# Substitutions in a minibinder against a phage gp6-like head-tail connector protein

The surface this binder covers is mostly helical, with nonpolar side chains lying among charged and polar ones and a proline contributed by a loop. It belongs to a phage gp6-like head-tail connector protein from bacteria, and the sequence used here may be one domain of that protein.

Target sequence: MRLKVIVPPASEPVSLQEMCAYLRLDCDEEQSLIGQLIKAARQYCEDFQHRAYLRQTLELVDRPMNNILELPRSENLQEVLSVSNATLNNVGYTVVQDLLARLCFTAEKNNVTVRYVTGVEDAAGVDEQVKLAIRMLVAHWFENRTAVSFGNTIPREVPLAVKALLEPGRIITL

The starting design is a helical minibinder of 76 residues: SGEEERKVRELLERLYKLADEVRASGLDPHNATVLEYGAQDIEEAVRREDPNQTFVHSLNGRMLVDFFAEEVRKAQ

Structure prediction before any mutation:
Amino acid sequence: MRLKVIVPPASEPVSLQEMCAYLRLDCDEEQSLIGQLIKAARQYCEDFQHRAYLRQTLELVDRPMNNILELPRSENLQEVLSVSNATLNNVGYTVVQDLLARLCFTAEKNNVTVRYVTGVEDAAGVDEQVKLAIRMLVAHWFENRTAVSFGNTIPREVPLAVKALLEPGRIITL
Amino acid sequence: SGEEERKVRELLERLYKLADEVRASGLDPHNATVLEYGAQDIEEAVRREDPNQTFVHSLNGRMLVDFFAEEVRKAQ
């Protein structure tokens, strides 16, 4: 299975202004760093929960099992853009939406490539506990930046409270 | 400083008390676990005598209090 982001979200669940207010900072001096930390925190939370928060385009390359293919992070599936295989640019399918979306094929045993749009349209639709987790992570990494804890050294533990905030929304995959 | 130690102790007491309030409120009891883990993050930083970690976990702890105190209020 290979999953990648083709079009990233156009915005973040927590704005730069919100985060600077949280940290009690003048954003002008730290704007680039805080913006990078928001993106990293959102990606961490998405990876932890196996979710896509804001509207984005994903590409999955995977093999159906019993002619069924579950789309990762499709809890808010908006559109299936394309389904192809090695020989066809337009493979026939039907969609069943449960917690995650499943593509159902007549007979597909080999890899298919699926591009799909998933996530909610704006930050108001993102769970408030997720936004709190993002703010807590950004604060944690920002305050530890002089200890070289942000991605460039041996990773530091994420706070217990952050993992606990994220756990109820975690989607079990596989 | 003694004042900073008092502020941290008061925050810890507030976190644990609010966790009990969450359990009494009809909200998902997992929210109480979140508050208690926030307190444990602070307590570990204090035990390690790490003032930077104590500061950041206290900042996040105060935000947990603000968030869940409002959730408890709305549930009542």

The binder's second helix runs along target residues Pro159, Leu160, Ala161, Ala164, Leu165 and Pro168. Its third helix covers the target's Tyr22 and the helical face from Glu128 to Asn144, including Leu132, Met136 and His140. All structures here are computed models, and the effects on binding are predicted from them rather than measured.

Each variant is made from the best design so far, the incumbent, and compared with it. Substitutions always refer to the binder.

## p.Phe68Val

Phe68, on the third helix, rests against target Gln129 and Leu165. Replacing it with valine gives a poorer predicted binder, and the starting design stays.

Val68 has no stable contact with the target. Binder Asn31 also loses its hydrogen bond to target Gln129, although binder Val56 picks up target Ala139. Valine is probably too short to span the gap that the ring fills.

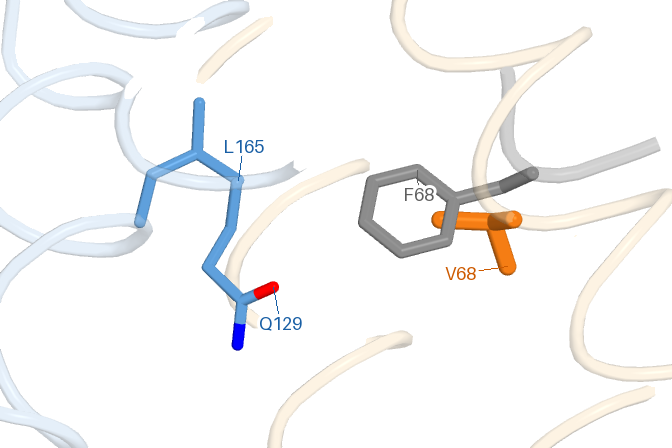
The p.Phe68Val site, with the old side chain in gray, the new one in orange, and target Gln129 and Leu165 in blue. The close-ups each come from a single predicted structure, whose polar contacts are dashed; the text counts only contacts that most of the models share.

## p.Asp41His

Histidine replaces Asp41, a second-helix residue that touches target Pro159 and Leu160 and hydrogen-bonds to the backbone of Leu160 and Ala161. Predicted binding is essentially unchanged, so aspartate remains.

His41 makes the same contacts, including the backbone hydrogen bonds. This suggests that the site does not specifically need a negative charge.

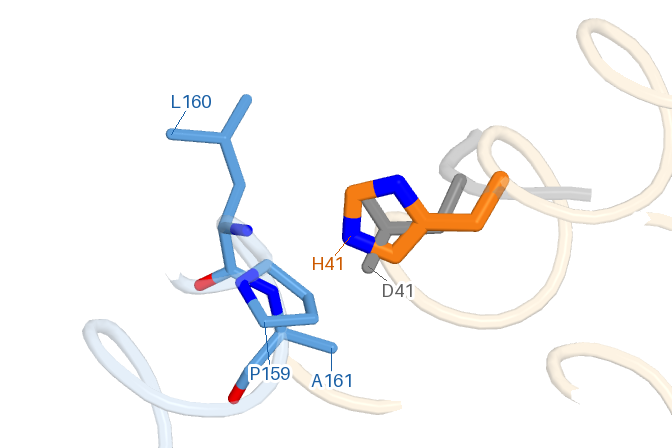
The p.Asp41His substitution beside target Pro159, Leu160 and Ala161.

## p.Tyr37Thr

One turn back along the second helix, Tyr37 lies across target Leu160, Ala161 and Ala164. Threonine in its place is predicted to diminish binding sharply and is not kept.

The variant cannot be placed reliably on the target, so there are no new contacts to inspect. A small, partly polar side chain plausibly covers this nonpolar patch too poorly.

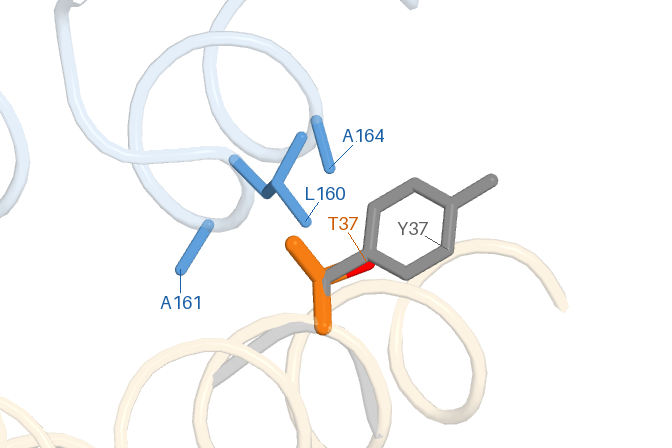
The p.Tyr37Thr variant laid onto the earlier design's pose, with target Leu160, Ala161 and Ala164.

## p.Tyr37Ile

The same tyrosine, over target Leu160, Ala161 and Ala164, now becomes isoleucine. This variant is a better predicted binder and becomes the incumbent.

Ile37 keeps target Leu160 and Ala161 but does not reach Ala164. Elsewhere, binder Met63 gains contact with target Arg135 and Met136, while binder Asp41 lets go of target Pro159 and Leu160, including the hydrogen bond to the latter. Isoleucine and threonine are both beta-branched, so their different outcomes probably reflect isoleucine's larger, wholly nonpolar surface. Its advantage over tyrosine may come from letting the helices settle a little differently.

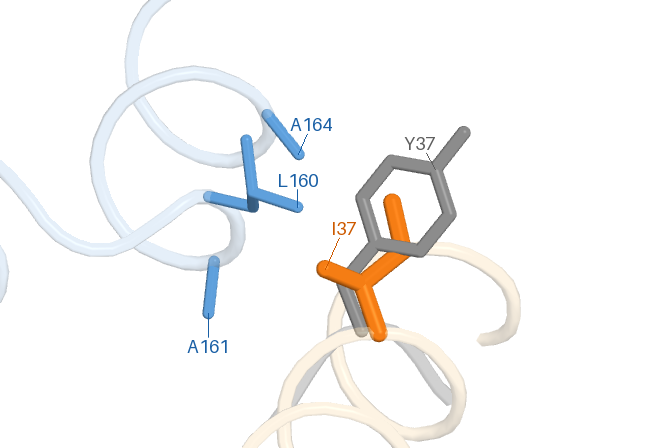
The p.Tyr37Ile substitution with target Leu160, Ala161 and Ala164.

## p.His30Ile/p.Asn31Leu

Two polar neighbours on the second helix become aliphatic. His30 hydrogen-bonds to the backbone of target Ala164 and leans on Pro168, while Asn31 hydrogen-bonds to target Gln129. The result is a far poorer predicted binder, and both original residues stay.

The model finds no dependable bound arrangement. Neither new side chain can form a hydrogen bond, so the loss of polar anchoring is a likely cause, though the cost cannot be assigned to either substitution alone.

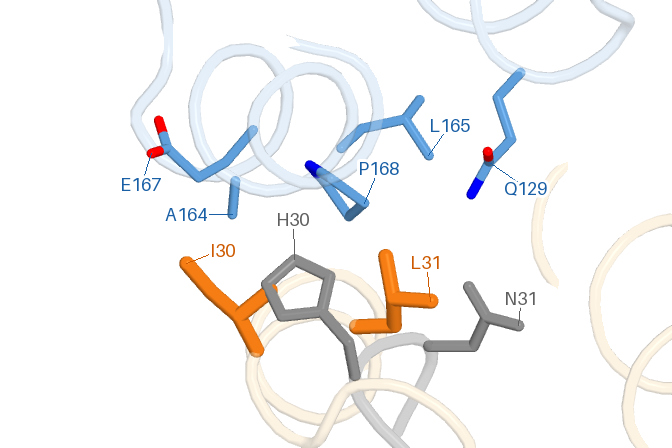
The p.His30Ile/p.Asn31Leu pair with target Gln129, Ala164, Leu165, Glu167 and Pro168.

## p.Arg9Lys

Arg9 sits on the first helix and makes no persistent contact with the target. Exchanging it for lysine leaves predicted binding about where it was, and the incumbent stands.

Lys9 does not engage the target either. A swap that preserves charge away from the interface presumably changes little that the target can sense.

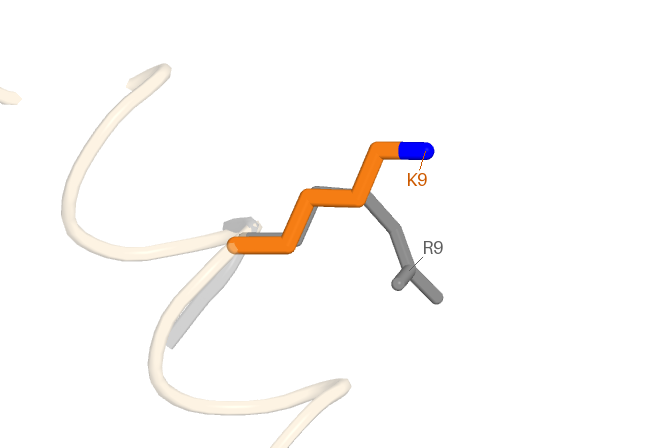
The p.Arg9Lys site, with no target residue near enough to be drawn.

## p.Leu64Tyr

Leu64, on the third helix, sits against target Met136 and is changed here to tyrosine. The substitution is predicted to diminish binding greatly, so leucine is retained.

No trustworthy placement emerges for the variant. The surrounding target surface is nonpolar, and it may have neither room for the ring nor a partner for the hydroxyl.

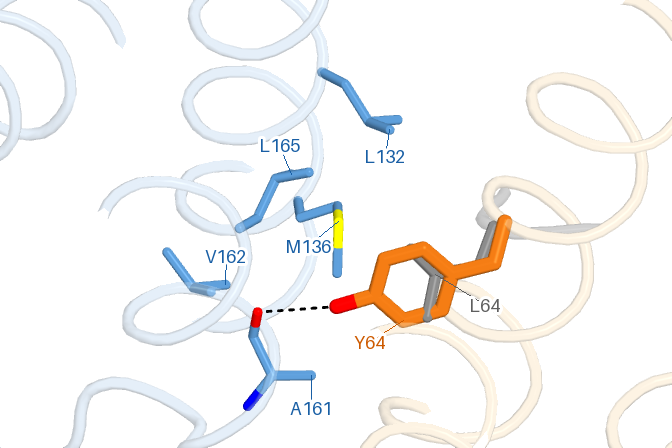
The p.Leu64Tyr substitution among target Leu132, Met136, Ala161, Val162 and Leu165.

## p.Gly38Ala

Gly38, on the second helix, only grazes target Ala161. Alanine adds a single methyl group, and the variant is a much poorer predicted binder. Glycine stays.

Ala38 is likewise in marginal contact with target Ala161, so the contacts do not explain the result. One possibility is that the helix must approach so closely here that even a methyl interferes.

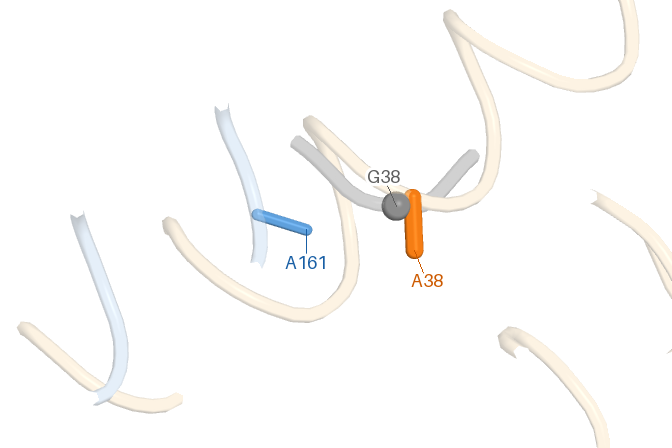
The p.Gly38Ala substitution opposite target Ala161.

## p.Met63Asp

In the incumbent, Met63 reaches from the third helix to target Tyr22, Arg135 and Met136. Aspartate at this position is predicted to diminish binding and is not carried forward.

Asp63 forms a salt bridge with target Arg135, hydrogen-bonds to Tyr22, and touches Tyr22 and Leu132. However, it gives up target Met136, and binder Asn31 loses its hydrogen bond to target Gln129. The new polar interactions probably fail to repay those losses and the cost of stripping water from a carboxylate.

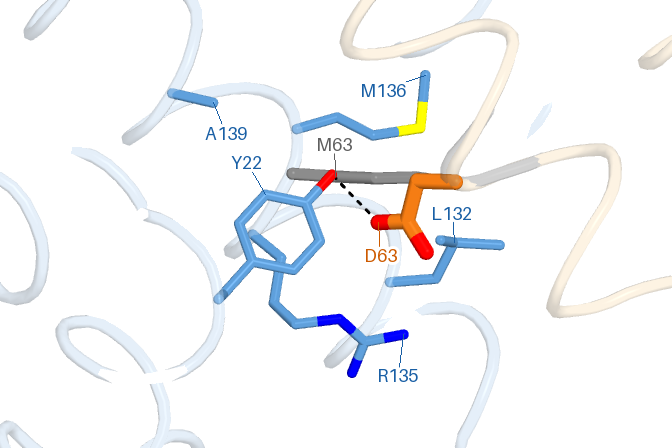
The p.Met63Asp substitution with target Tyr22, Leu132, Arg135, Met136 and Ala139.

## p.Asn52Gln/p.Glu70Gly

Both substitutions fall on the third helix, where the incumbent's Asn52 hydrogen-bonds to target Asn144 and Glu70 has no lasting target contact. Together they are predicted to boost binding, and both pass into the new incumbent.

Gln52 hydrogen-bonds to the backbone of target Glu143 and touches Ala147, while Gly70 remains out of steady contact. Glutamine's extra reach is an attractive explanation, but neither substitution is tested alone, so the gain belongs to the pair.

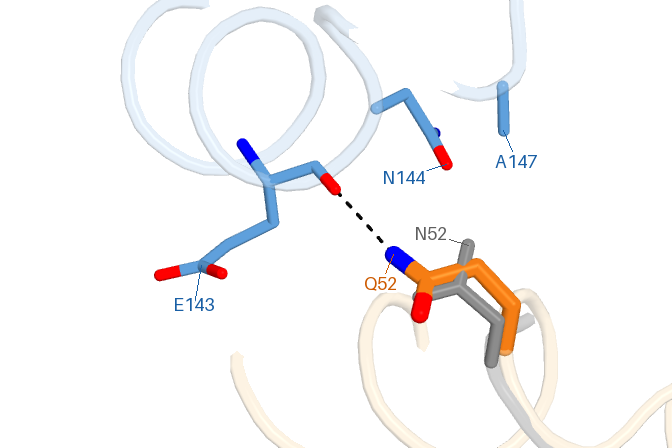
The p.Asn52Gln substitution with target Glu143, Asn144 and Ala147.

## p.Asn60Leu

Asn60, midway along the third helix, lies against target Met136 and hydrogen-bonds to its backbone. With leucine here, the design is a better predicted binder and takes over as the incumbent.

Leu60 gives up the hydrogen bond but keeps target Met136 and extends to His140 and Pro159. A methionine, an imidazole ring and a proline offer good surfaces for a nonpolar side chain, and the broader packing apparently outweighs the lost bond.

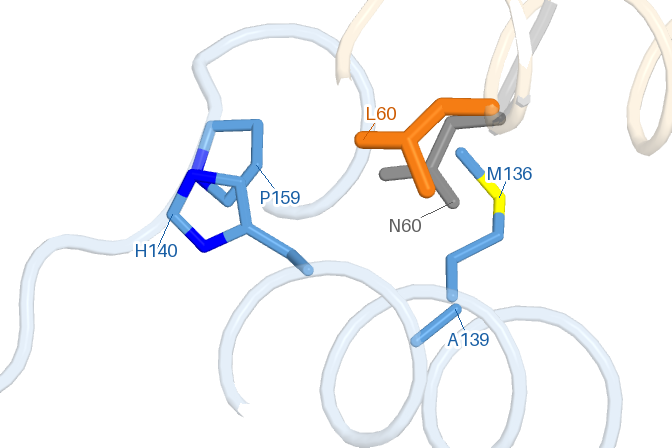
The p.Asn60Leu substitution amid target Met136, Ala139, His140 and Pro159.

## p.Val56Thr

Val56 contacts target His140 from the third helix, and threonine exchanges one of its methyl groups for a hydroxyl. The variant is neither a better nor a poorer predicted binder to any clear degree, so valine remains.

Thr56 meets target His140 as well. The two side chains have nearly the same shape, which may matter more here than polarity.

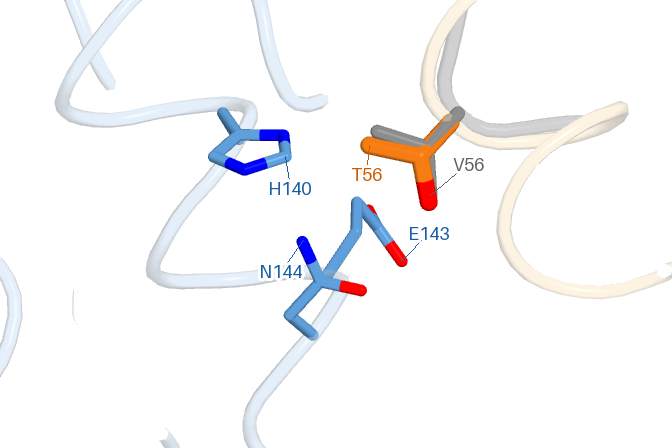
The p.Val56Thr substitution near target His140, Glu143 and Asn144.

## p.Phe55Leu/p.Leu60Ile

On the third helix, Phe55 lies along target Glu143, and Leu60 touches target Met136, His140 and Pro159. Changing them to leucine and isoleucine, respectively, is predicted to diminish binding. The incumbent is unchanged.

Leu55 has no consistent hold on the target, and Ile60 retains only target Met136. Binder Leu59 gains contact with target Ala139 and Glu143, evidently without making up the difference. Shorter reach at position 55 and branching nearer the backbone at position 60 could both contribute, but their effects are not separated.

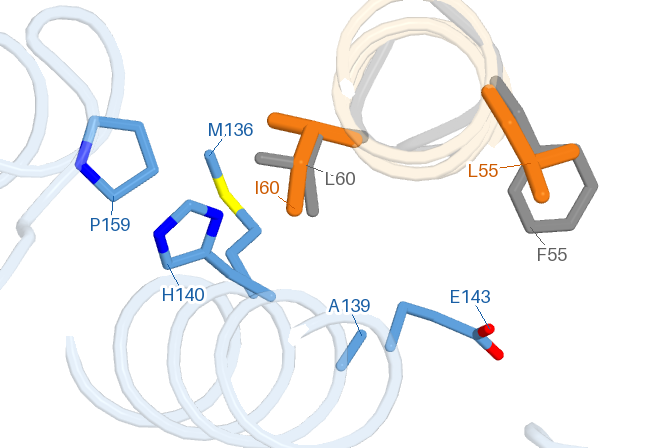
The p.Phe55Leu/p.Leu60Ile pair with target Met136, Ala139, His140, Glu143 and Pro159.

## p.Val34Phe/p.Met63Tyr

This variant puts an aromatic ring on each contacting helix. Val34 sits on target Ala164 and Leu165, and Met63 on target Tyr22, Arg135 and Met136. The combination is a far poorer predicted binder and is dropped.

Both new residues keep those partners. Phe34 adds target Pro168, while Tyr63 adds target Ala139 and a hydrogen bond to the backbone of Tyr22. Yet binder His30 loses its hydrogen bond to target Ala164 and its contact with Pro168, and binder Phe68 loses target Gln129. The added bulk seems to displace existing interactions, although neither ring can be singled out.

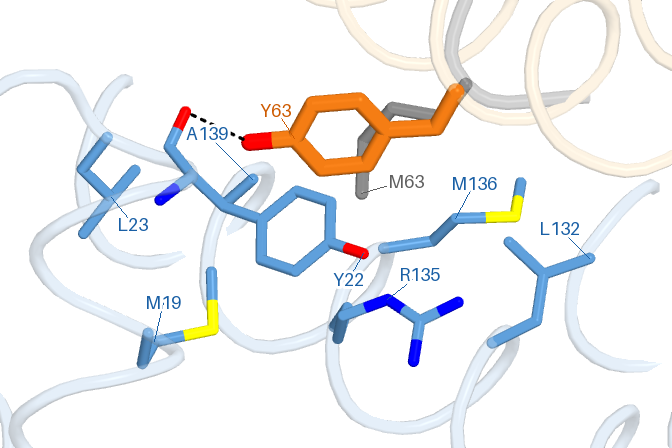
The p.Met63Tyr substitution with nearby target residues, including Tyr22, Arg135, Met136 and Ala139.

## p.Leu59Tyr

Leu59, on the third helix, only brushes target Ala139 and Glu143. Tyrosine makes no appreciable difference to predicted binding, and leucine is kept.

Tyr59 rests on target Ala139 and hydrogen-bonds to the backbone of target Tyr22. The contacts alone do not explain why these additions bring no benefit.

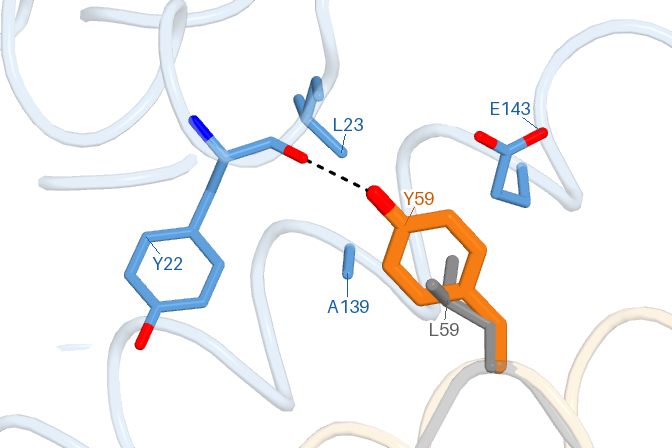
The p.Leu59Tyr substitution with target Tyr22, Leu23, Ala139 and Glu143.

## The final design: p.Tyr37Ile/p.Asn52Gln/p.Asn60Leu/p.Glu70Gly

The best design overall carries these four substitutions. It is a far better predicted binder than the starting design, and its interface is modelled with confidence.

Final sequence: SGEEERKVRELLERLYKLADEVRASGLDPHNATVLEIGAQDIEEAVRREDPQQTFVHSLLGRMLVDFFAGEVRKAQ

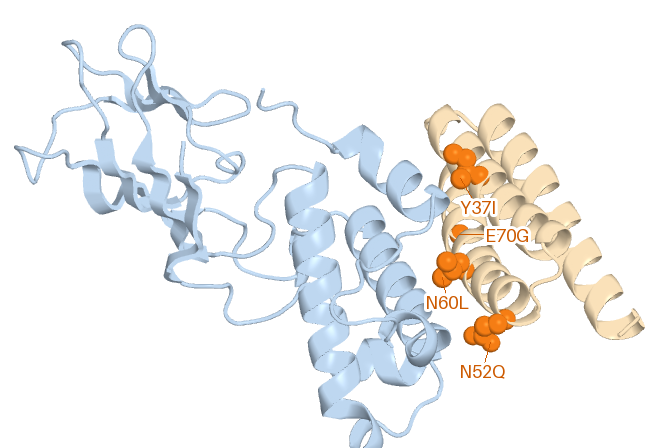
The whole final complex, with the target in pale blue, the binder in pale orange, and the side chains that differ from the start as orange spheres.

## What this target wants from a binder

Along the binder's second helix, the predictions favor compact nonpolar residues against target Leu160, Ala161, Ala164 and Leu165. Isoleucine is preferred to tyrosine or threonine at position 37, glycine to alanine at 38, and valine is retained at 34. They also favor keeping the polar pair His30 and Asn31, which hydrogen-bond to the target's Ala164 backbone and Gln129. Either aspartate or histidine supplies backbone hydrogen bonds from position 41, at least in the starting design.

Along the third helix, the predictions favor well-fitted hydrophobic side chains: Leu60, Met63 and Leu64 around target Met136, and Phe68 reaching target Gln129 and Leu165. Binder Phe55 and Phe67 extend this surface, though neither is tested alone. At the polar end, binder Gln52 and Gln53 hydrogen-bond to the target's Glu143 backbone and Asn144, with Gln52 assessed only alongside Gly70. Positions 9, 56 and 59 tolerate the substitutions tried.

The predictions argue against shortening Phe68 to valine, placing aspartate at 63 or tyrosine at 64, and adding rings at 34 and 63 together. An extra hydrogen bond or salt bridge does not by itself improve predicted binding. The models favor side chains that fit their own site while preserving the polar anchors at binder positions 30 and 31.